How do you grip a helical surface that is part grease and part positive charge? This site on 40S ribosomal protein S13-2, from lamiids, sets exposed hydrophobic side chains beside a run of arginines, so a binder has to cover the first without burying the second unpaired. Our binder is a nanobody, numbered sequentially along its chain rather than by an antibody scheme. No experiments were used: structures and binding effects alike are computational predictions.

The target: MCVKSVTGSKILRILKAHGLAPEIPEDLYHLIKKAVAIRKHLERNRKDKDSKFRLILVESRIHRLARYYKKTKKLPPVWKYESTTASTLVA

The starting nanobody: QVQLQESGGGLVQPGGSLRLSCAASGSVTSIYNNGWYRQAPGKQRELVAAILHLDRLIYADSVKGRFTISRDNAKNTVYLQMNSLKPEDTAVYYCTAELEDSPLTYWGQGTQVTVSS

A model of the two together, with the target as the first chain:
Amino acid sequence: MCVKSVTGSKILRILKAHGLAPEIPEDLYHLIKKAVAIRKHLERNRKDKDSKFRLILVESRIHRLARYYKKTKKLPPVWKYESTTASTLVA
Amino acid sequence: QVQLQESGGGLVQPGGSLRLSCAASGSVTSIYNNGWYRQAPGKQRELVAAILHLDRLIYADSVKGRFTISRDNAKNTVYLQMNSLKPEDTAVYYCTAELEDSPLTYWGQGTQVTVSS
Repeated sequence: MCVKSVTGSKILRILKAHGLAPEIPEDLYHLIKKAVAIRKHLERNRKDKDSKFRLILVESRIHRLARYYKKTKKLPPVWKYESTTASTLVA
Repeated sequence: QVQLQESGGGLVQPGGSLRLSCAASGSVTSIYNNGWYRQAPGKQRELVAAILHLDRLIYADSVKGRFTISRDNAKNTVYLQMNSLKPEDTAVYYCTAELEDSPLTYWGQGTQVTVSS
């Protein structure tokens, strides 16, 4: 299967059709992946204030989407985003 | 449906001030996040300021101390007070809103801010 450089949305739909999709909604998954990448960048570049602010914004969006998906039953109500273990949620 | 409309842009001299407003209309429920972005010709769109859930504030380094984001949730309106304007602030400014009950980010159509002598 082609990597995400084609389209993340198309790849996720194909995986769902074959029972291989992750439990996390596609848009939330991509935000978590972005947050993990930014956090990894900040480990090497602690003084990059713009990336620090970008991480705060991305994590706010993660929390908003998680609350929304719990209300609409697309996520279990006990599901939580934790920045320290978020890398285990994504490939 | 939610529509966002920016206002308050225009032409101003360096050192001047402008106040942008962005009103949300339509099926507006609880607003979670508001933001302001800008895009100068030939450049990528960049975050200027955001006011997040619980009124947490974010500013780009280039505007910190000069710009102030605020909102009036009763009017579903977010503001950007821009002081000590520089030619580098010239751009189209866009507002955003993210609601608690939608996965979407809503965008305005933009308002032009031009700082020139």

At the outset, the nanobody's CDR2 loop and nearby framework cover the target's Phe53, Ile56 and Leu57. From CDR1, Tyr32 leans on target Arg64 and Asn33 hydrogen-bonds to target Ser60. CDR3 supplies salt bridges, from Glu98 to the target's Arg61 and Arg64 and from Glu100 to its Arg67. Each mutant is built on the best design so far, the incumbent, and compared with it.

As far as binding the target goes, H53Q+P103E is predicted to be highly detrimental. Before the change, His53 in CDR2 grazes target Arg67, and Pro103 in CDR3 rests against target Tyr68. Afterwards, no reliable binding arrangement emerges. Losing proline's rigid, nonpolar ring may unsettle the loop, though either mutation could be responsible.

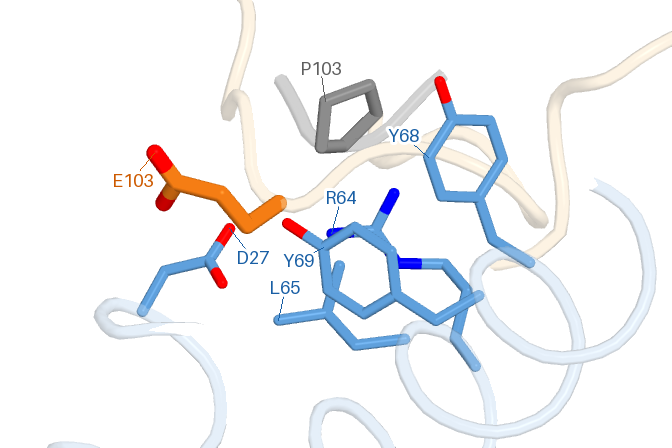
P103E laid onto the earlier design's pose near Arg64, Leu65 and Tyr68, with the old side chain gray, the new one orange and target residues blue. The close-ups each come from a single predicted structure, whose polar contacts are dashed; only those that persist from model to model count as bonds in the text.

As a result of Y32F+E100L, predicted affinity is lost. Phenylalanine keeps the ring that meets target Arg64 but drops its hydroxyl, while leucine cannot replace Glu100's salt bridge to target Arg67. The missing charge is a plausible culprit, but the mutant's placement is too uncertain to tell.

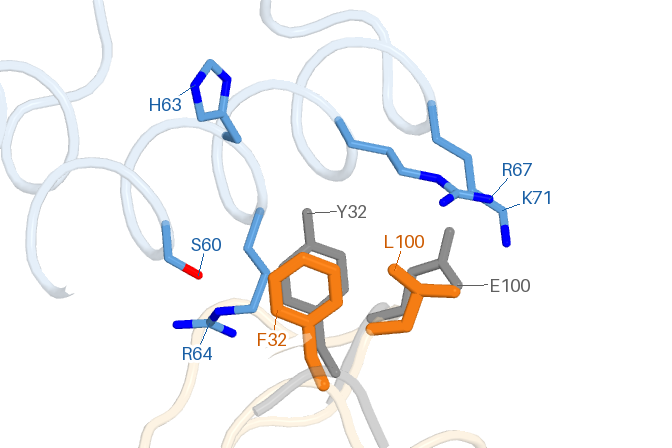
Y32F+E100L with the target's His63, Arg64, Arg67 and Lys71.

The computed affinity of the I58L+L104V variant, set against the incumbent, comes out about even. In CDR2, Leu58 covers the target's Phe53, Ile56 and Leu57 just as isoleucine does, and CDR3 position 104 still only brushes target Arg64. A new salt bridge from binder Asp101 to target Lys71 brings no net gain, and neither mutation is kept.

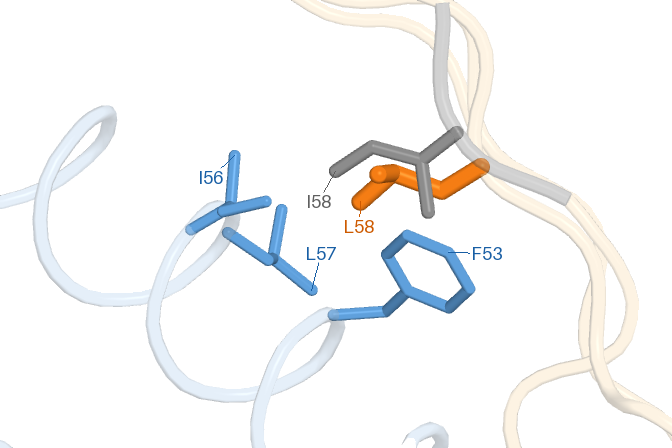
I58L with the target's Phe53, Ile56 and Leu57.

For predicted binding, S102Q+P103W is very damaging. In the incumbent's CDR3, Ser102 hydrogen-bonds through its backbone to target Arg64, and Pro103 touches target Tyr68. The mutant has no dependable docked structure. Larger side chains may distort the turn that presents that backbone.

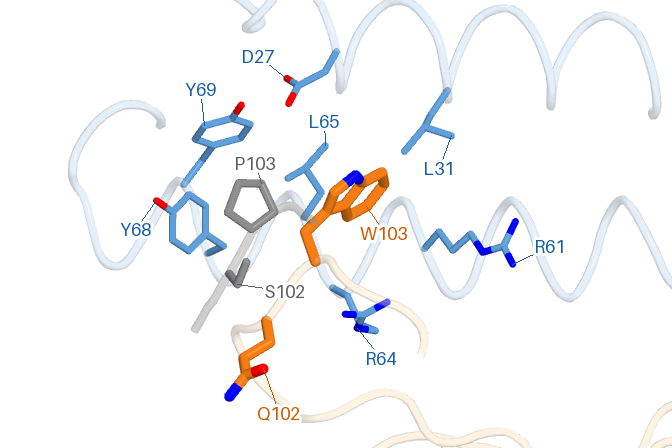
S102Q+P103W with the target's Arg61, Arg64, Leu65 and Tyr68.

With T105V, modelled affinity is gained, and this mutant becomes the incumbent. Thr105 in CDR3 skims target Arg64, and valine skims the target's Arg61 as well. Swapping a hydroxyl for a methyl preserves the branched shape and may better suit the hydrocarbon stems of these arginines, though the contacts are light.

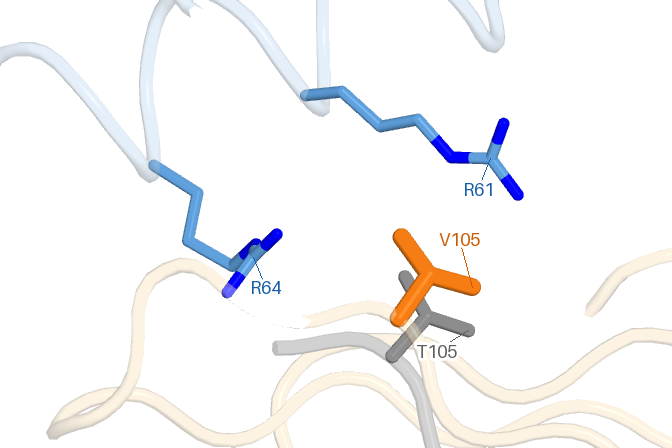
T105V with the target's Arg61 and Arg64.

The D101I variant comes out behind the incumbent in predicted affinity. Old and new side chains alike make only glancing contact from CDR3 with target Tyr68, so the contacts leave the loss unexplained. A bulky, branched hydrophobe may fit poorly in this turn.

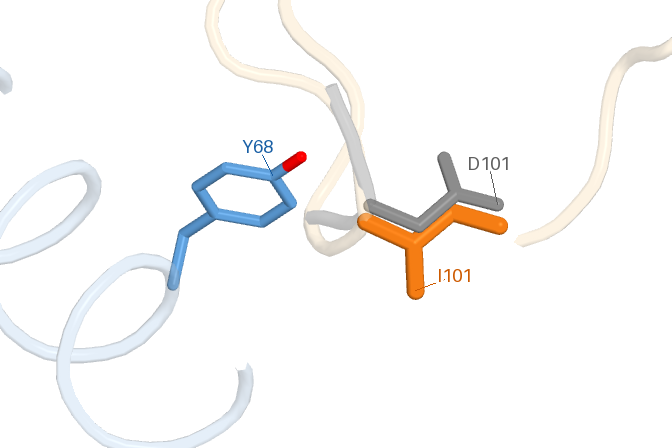
D101I with the target's Tyr68.

As far as computed binding goes, S30V+L99Y is beneficial, and both mutations carry forward. Position 30 in CDR1 has no lasting contact with the target either way. In CDR3, Leu99's backbone hydrogen bond to target Arg64 gives way to a mere touch from Tyr99. Nothing here accounts for the gain, and neither mutation can claim it alone.

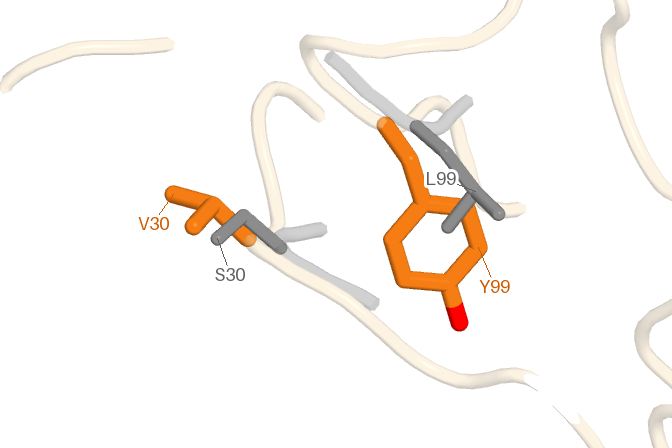
S30V+L99Y, with no target residue close enough to draw.

As a result of E98D+P103Y, much of the predicted affinity is lost. Glu98 had lain along the target's Arg61 and Arg64, pairing with both, and Pro103 had met target Tyr68. Now the complex cannot be modelled with confidence. Aspartate keeps the charge but may fall short of the arginines, and the proline ring is gone too.

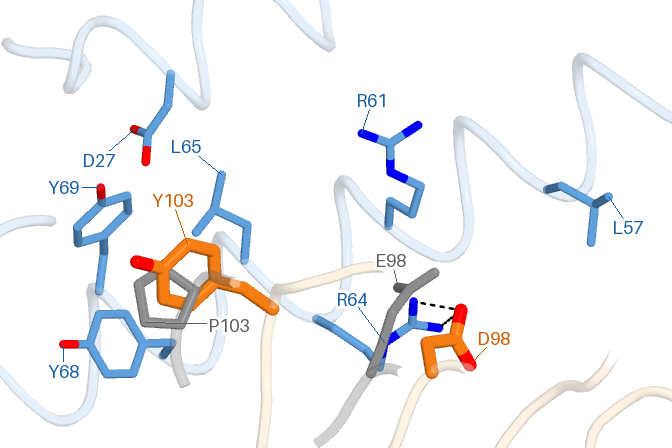
E98D+P103Y with the target's Arg61, Arg64, Leu65 and Tyr68.

Set against the incumbent, the modelled affinity of Y32Q+E98L comes out far behind. The pair removes both the aromatic ring beside target Arg64 and the carboxylate linking that arginine to target Arg61. No trustworthy arrangement results, perhaps because Arg64 loses its cover and its counter-charge together.

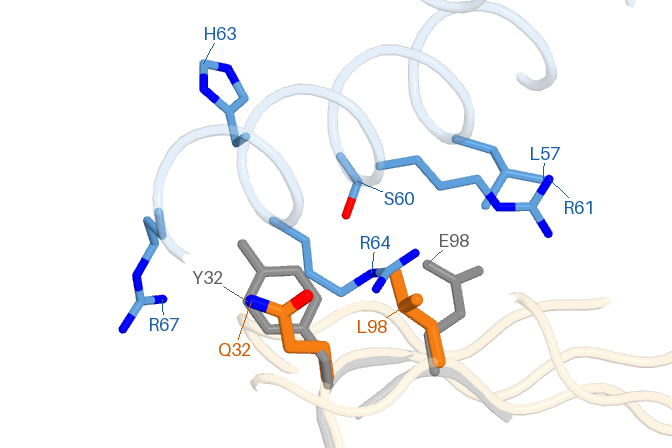
Y32Q+E98L laid onto the earlier design's pose near the target's Arg61, Arg64 and Arg67.

For predicted binding, L57K+D101S is beneficial, giving a new incumbent. The nanobody's own position 57, in CDR2, makes no sustained target contact before or after, and Ser101 grazes target Tyr68 as aspartate did. The gains appear elsewhere: binder Leu52 meets target Ser60, binder Ala60 meets target Phe53, and Pro103's backbone hydrogen-bonds to target Arg64. The pair may let the nanobody seat itself better.

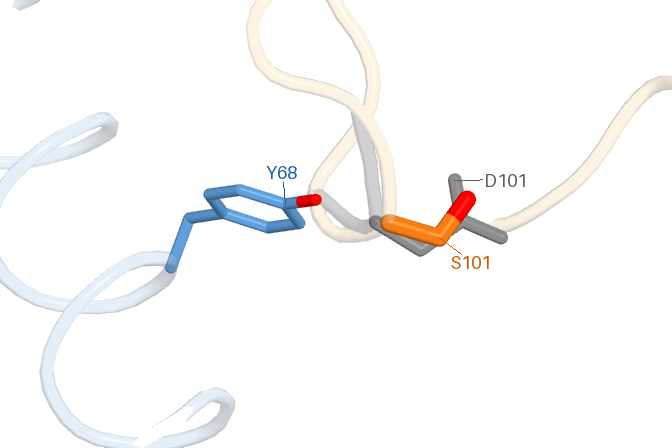
D101S with the target's Tyr68.

With L104F, computed affinity is lost. Phenylalanine, like leucine, hardly reaches target Arg64. Meanwhile the backbone hydrogen bond from binder Tyr99 to that arginine, which is present in the current incumbent, disappears. The larger ring may nudge CDR3 out of position.

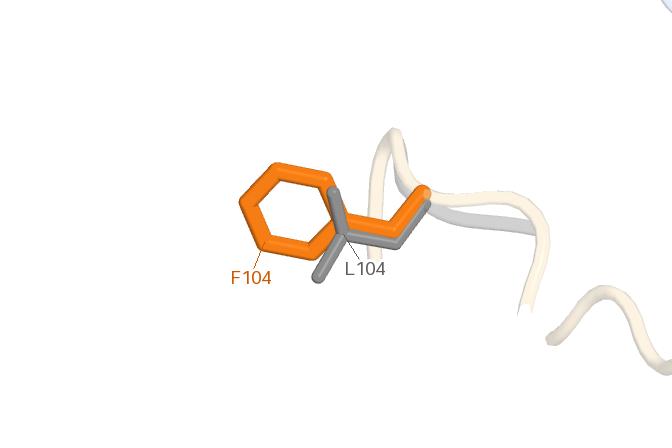
L104F, with no target residue close enough to draw.

The predicted affinity of Y32W+I58T comes out behind the incumbent's. Tyr32 by now lies against the target's Arg64 and Arg67. Tryptophan keeps both, reaches target His63 and hydrogen-bonds to target Ser60. Thr58 holds target Phe53 but lets go of Ile56, as does binder Arg56, while binder Asn33 picks up target Leu57. A busier interface at position 32 does not add up to a better design.

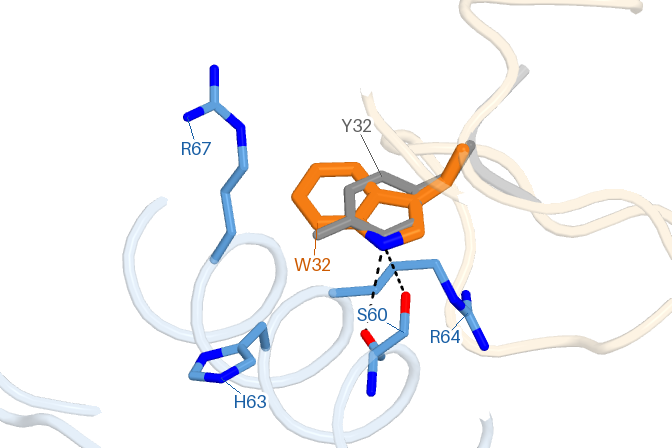
Y32W with the target's Ser60, His63, Arg64 and Arg67.

As far as modelled binding goes, Y99L+E100D is strongly detrimental. Leucine preserves the backbone bond to target Arg64, but the shorter acid at position 100 pairs with the target's Lys71 instead of Arg67. Binder Ala60 also leaves target Phe53, and binder Val105 leaves target Arg61. An acid's reach seems to matter as well as its charge, although the return to Leu99 may share the blame.

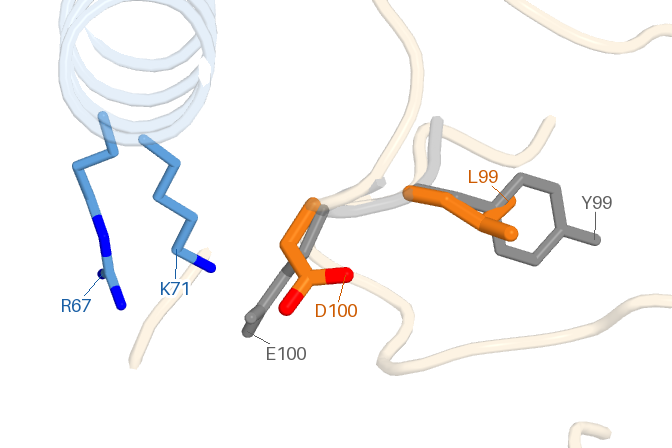
Y99L+E100D with the target's Arg67 and Lys71.

As a result of Y32W+L104I, predicted affinity is lost. Tryptophan again adds the target's Ser60 and His63 to its arginine contacts, and Ile104 stays at the fringe of target Arg64. Binder Tyr99 loses its backbone bond to that arginine, as it does with L104F, hinting that position 104 helps shape the loop.

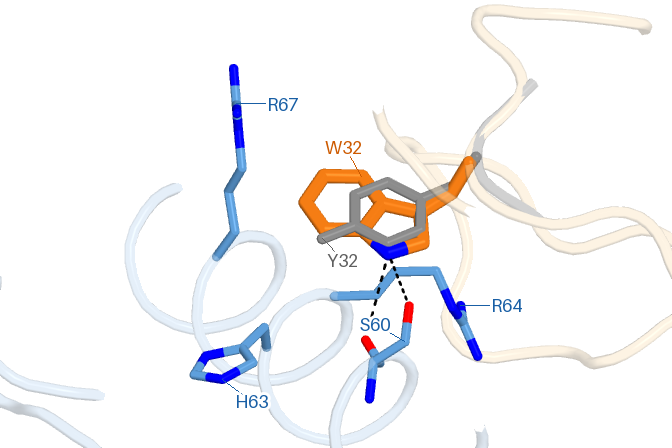
Y32W with the target's Ser60, His63, Arg64 and Arg67.

In computed affinity, the R56G+Y59G variant comes out behind. In CDR2, Gly56 gives up arginine's contact with target Ile56, and Gly59 only skirts the target's Asp50 and Phe53. The binder's Leu47, Leu52 and Ile58 lose contact with the target's Phe53, Ser60 and Ile56, respectively. Binder Asp61 gains a backbone hydrogen bond to target Asp50, but binder Lys64 nears the like-charged target Lys49. The glycines probably loosen the strand covering the hydrophobic patch.

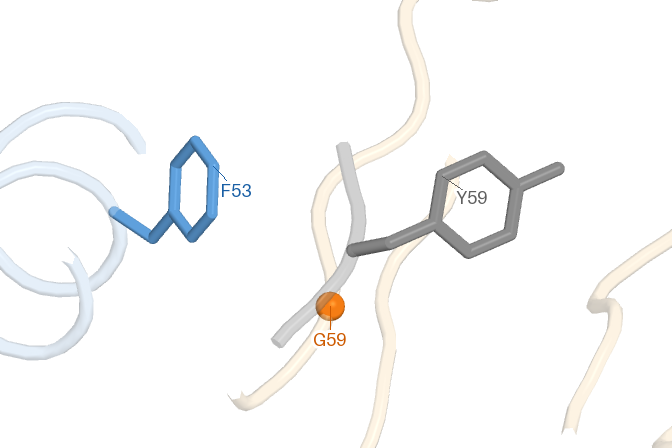
Y59G with the target's Phe53.

For predicted binding, L52H+R56M is severely detrimental. In the incumbent, these CDR2 residues sit against the target's Ser60 and Ile56, whereas the mutant finds no convincing way to dock. Histidine's polar ring may fit badly where leucine sat, but its effect cannot be separated from methionine's.

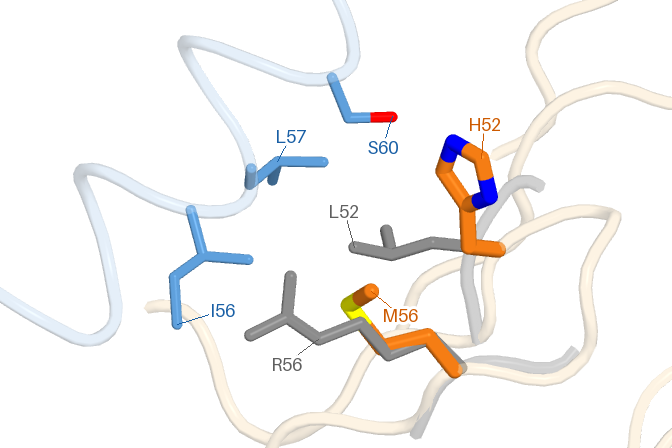
L52H+R56M laid onto the earlier design's pose near the target's Ile56, Leu57 and Ser60.

With Y32F+Y99L, modelled affinity is lost. Phe32 still covers the target's Arg64 and Arg67, and Leu99 keeps the backbone bond to Arg64. Binder Val105, however, slips off target Arg61, as in the other Y99L mutant. Tyr99 may therefore support CDR3 indirectly, though the missing hydroxyl at position 32 could also count.

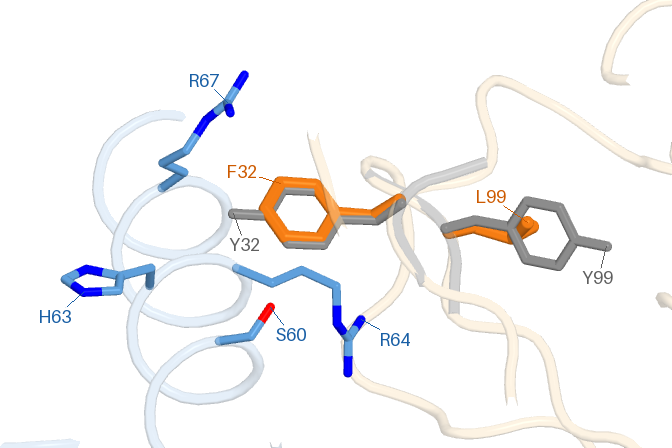
Y32F+Y99L with the target's Ser60, His63, Arg64 and Arg67.

The predicted affinity of E98S+P103T comes out far behind the incumbent's. Serine cannot reproduce Glu98's salt bridges to the target's Arg61 and Arg64. Threonine replaces the proline that meets target Tyr68 and offers its backbone to Arg64. The bound arrangement is again unresolved, as with every mutant that alters either position.

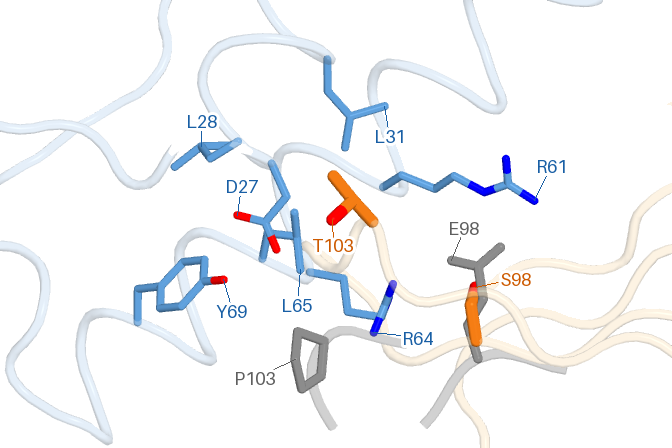
E98S+P103T with the target's Arg61, Arg64, Leu65 and Tyr69.

As far as computed binding goes, I58T is neutral, and the incumbent stays. Threonine retains target Phe53, while both it and binder Arg56 lose target Ile56. Those contacts seem dispensable here, which points to tryptophan as the likelier cause of the Y32W+I58T setback.

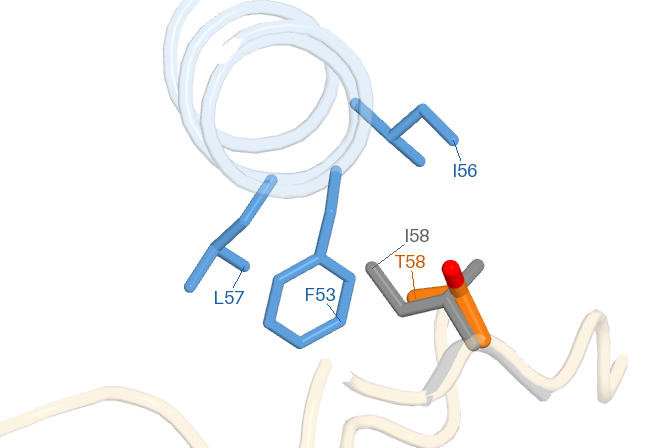
I58T with the target's Phe53, Ile56 and Leu57.

The best design overall carries S30V+L57K+L99Y+D101S+T105V. Its interface is modelled with confidence, and it is predicted to bind far better than the starting nanobody.

The final sequence: QVQLQESGGGLVQPGGSLRLSCAASGSVTVIYNNGWYRQAPGKQRELVAAILHLDRKIYADSVKGRFTISRDNAKNTVYLQMNSLKPEDTAVYYCTAEYESSPLVYWGQGTQVTVSS

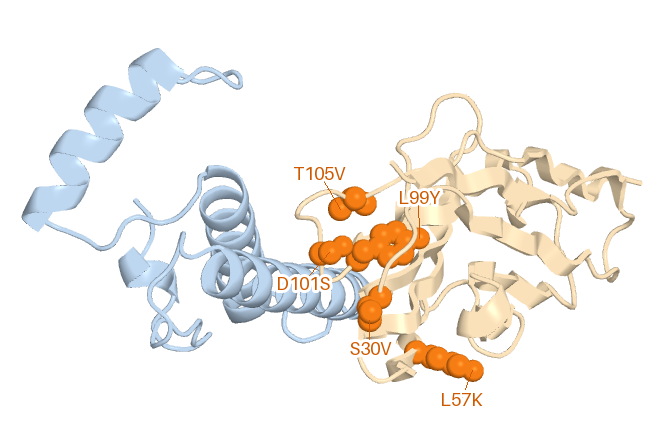
The whole final complex, with the target pale blue, the binder pale orange and side chains that differ from the start as orange spheres.

What does this target want? The predictions favor a binder that satisfies its Arg61, Arg64 and Arg67. That means full-length glutamates at binder positions 98 and 100, tyrosine at 32, and a CDR3 whose backbone reaches Arg64 from Tyr99, Ser102 and Pro103, with the proline also resting on target Tyr68. Most of these preferences come from paired mutations, so individual contributions remain uncertain. Valine at 105 is the one gain shown in isolation. The favored design also keeps hydrogen bonds from binder Asn33, Tyr37 and His53 to the target's Ser60, Arg61 and Arg67, respectively.

At the hydrophobic end, the predictions favor keeping the binder's Leu47, Leu52, Arg56 and Ala60 against the stretch from target Phe53 to Ser60, while position 58 accepts isoleucine, leucine or threonine. They argue against shortening or removing the glutamates, replacing Pro103, putting glycines at 56 and 59, and adding bulk at 32, 101 or 104. Here the predicted gains come from adjusting the edges of the interface while leaving its salt bridges in place.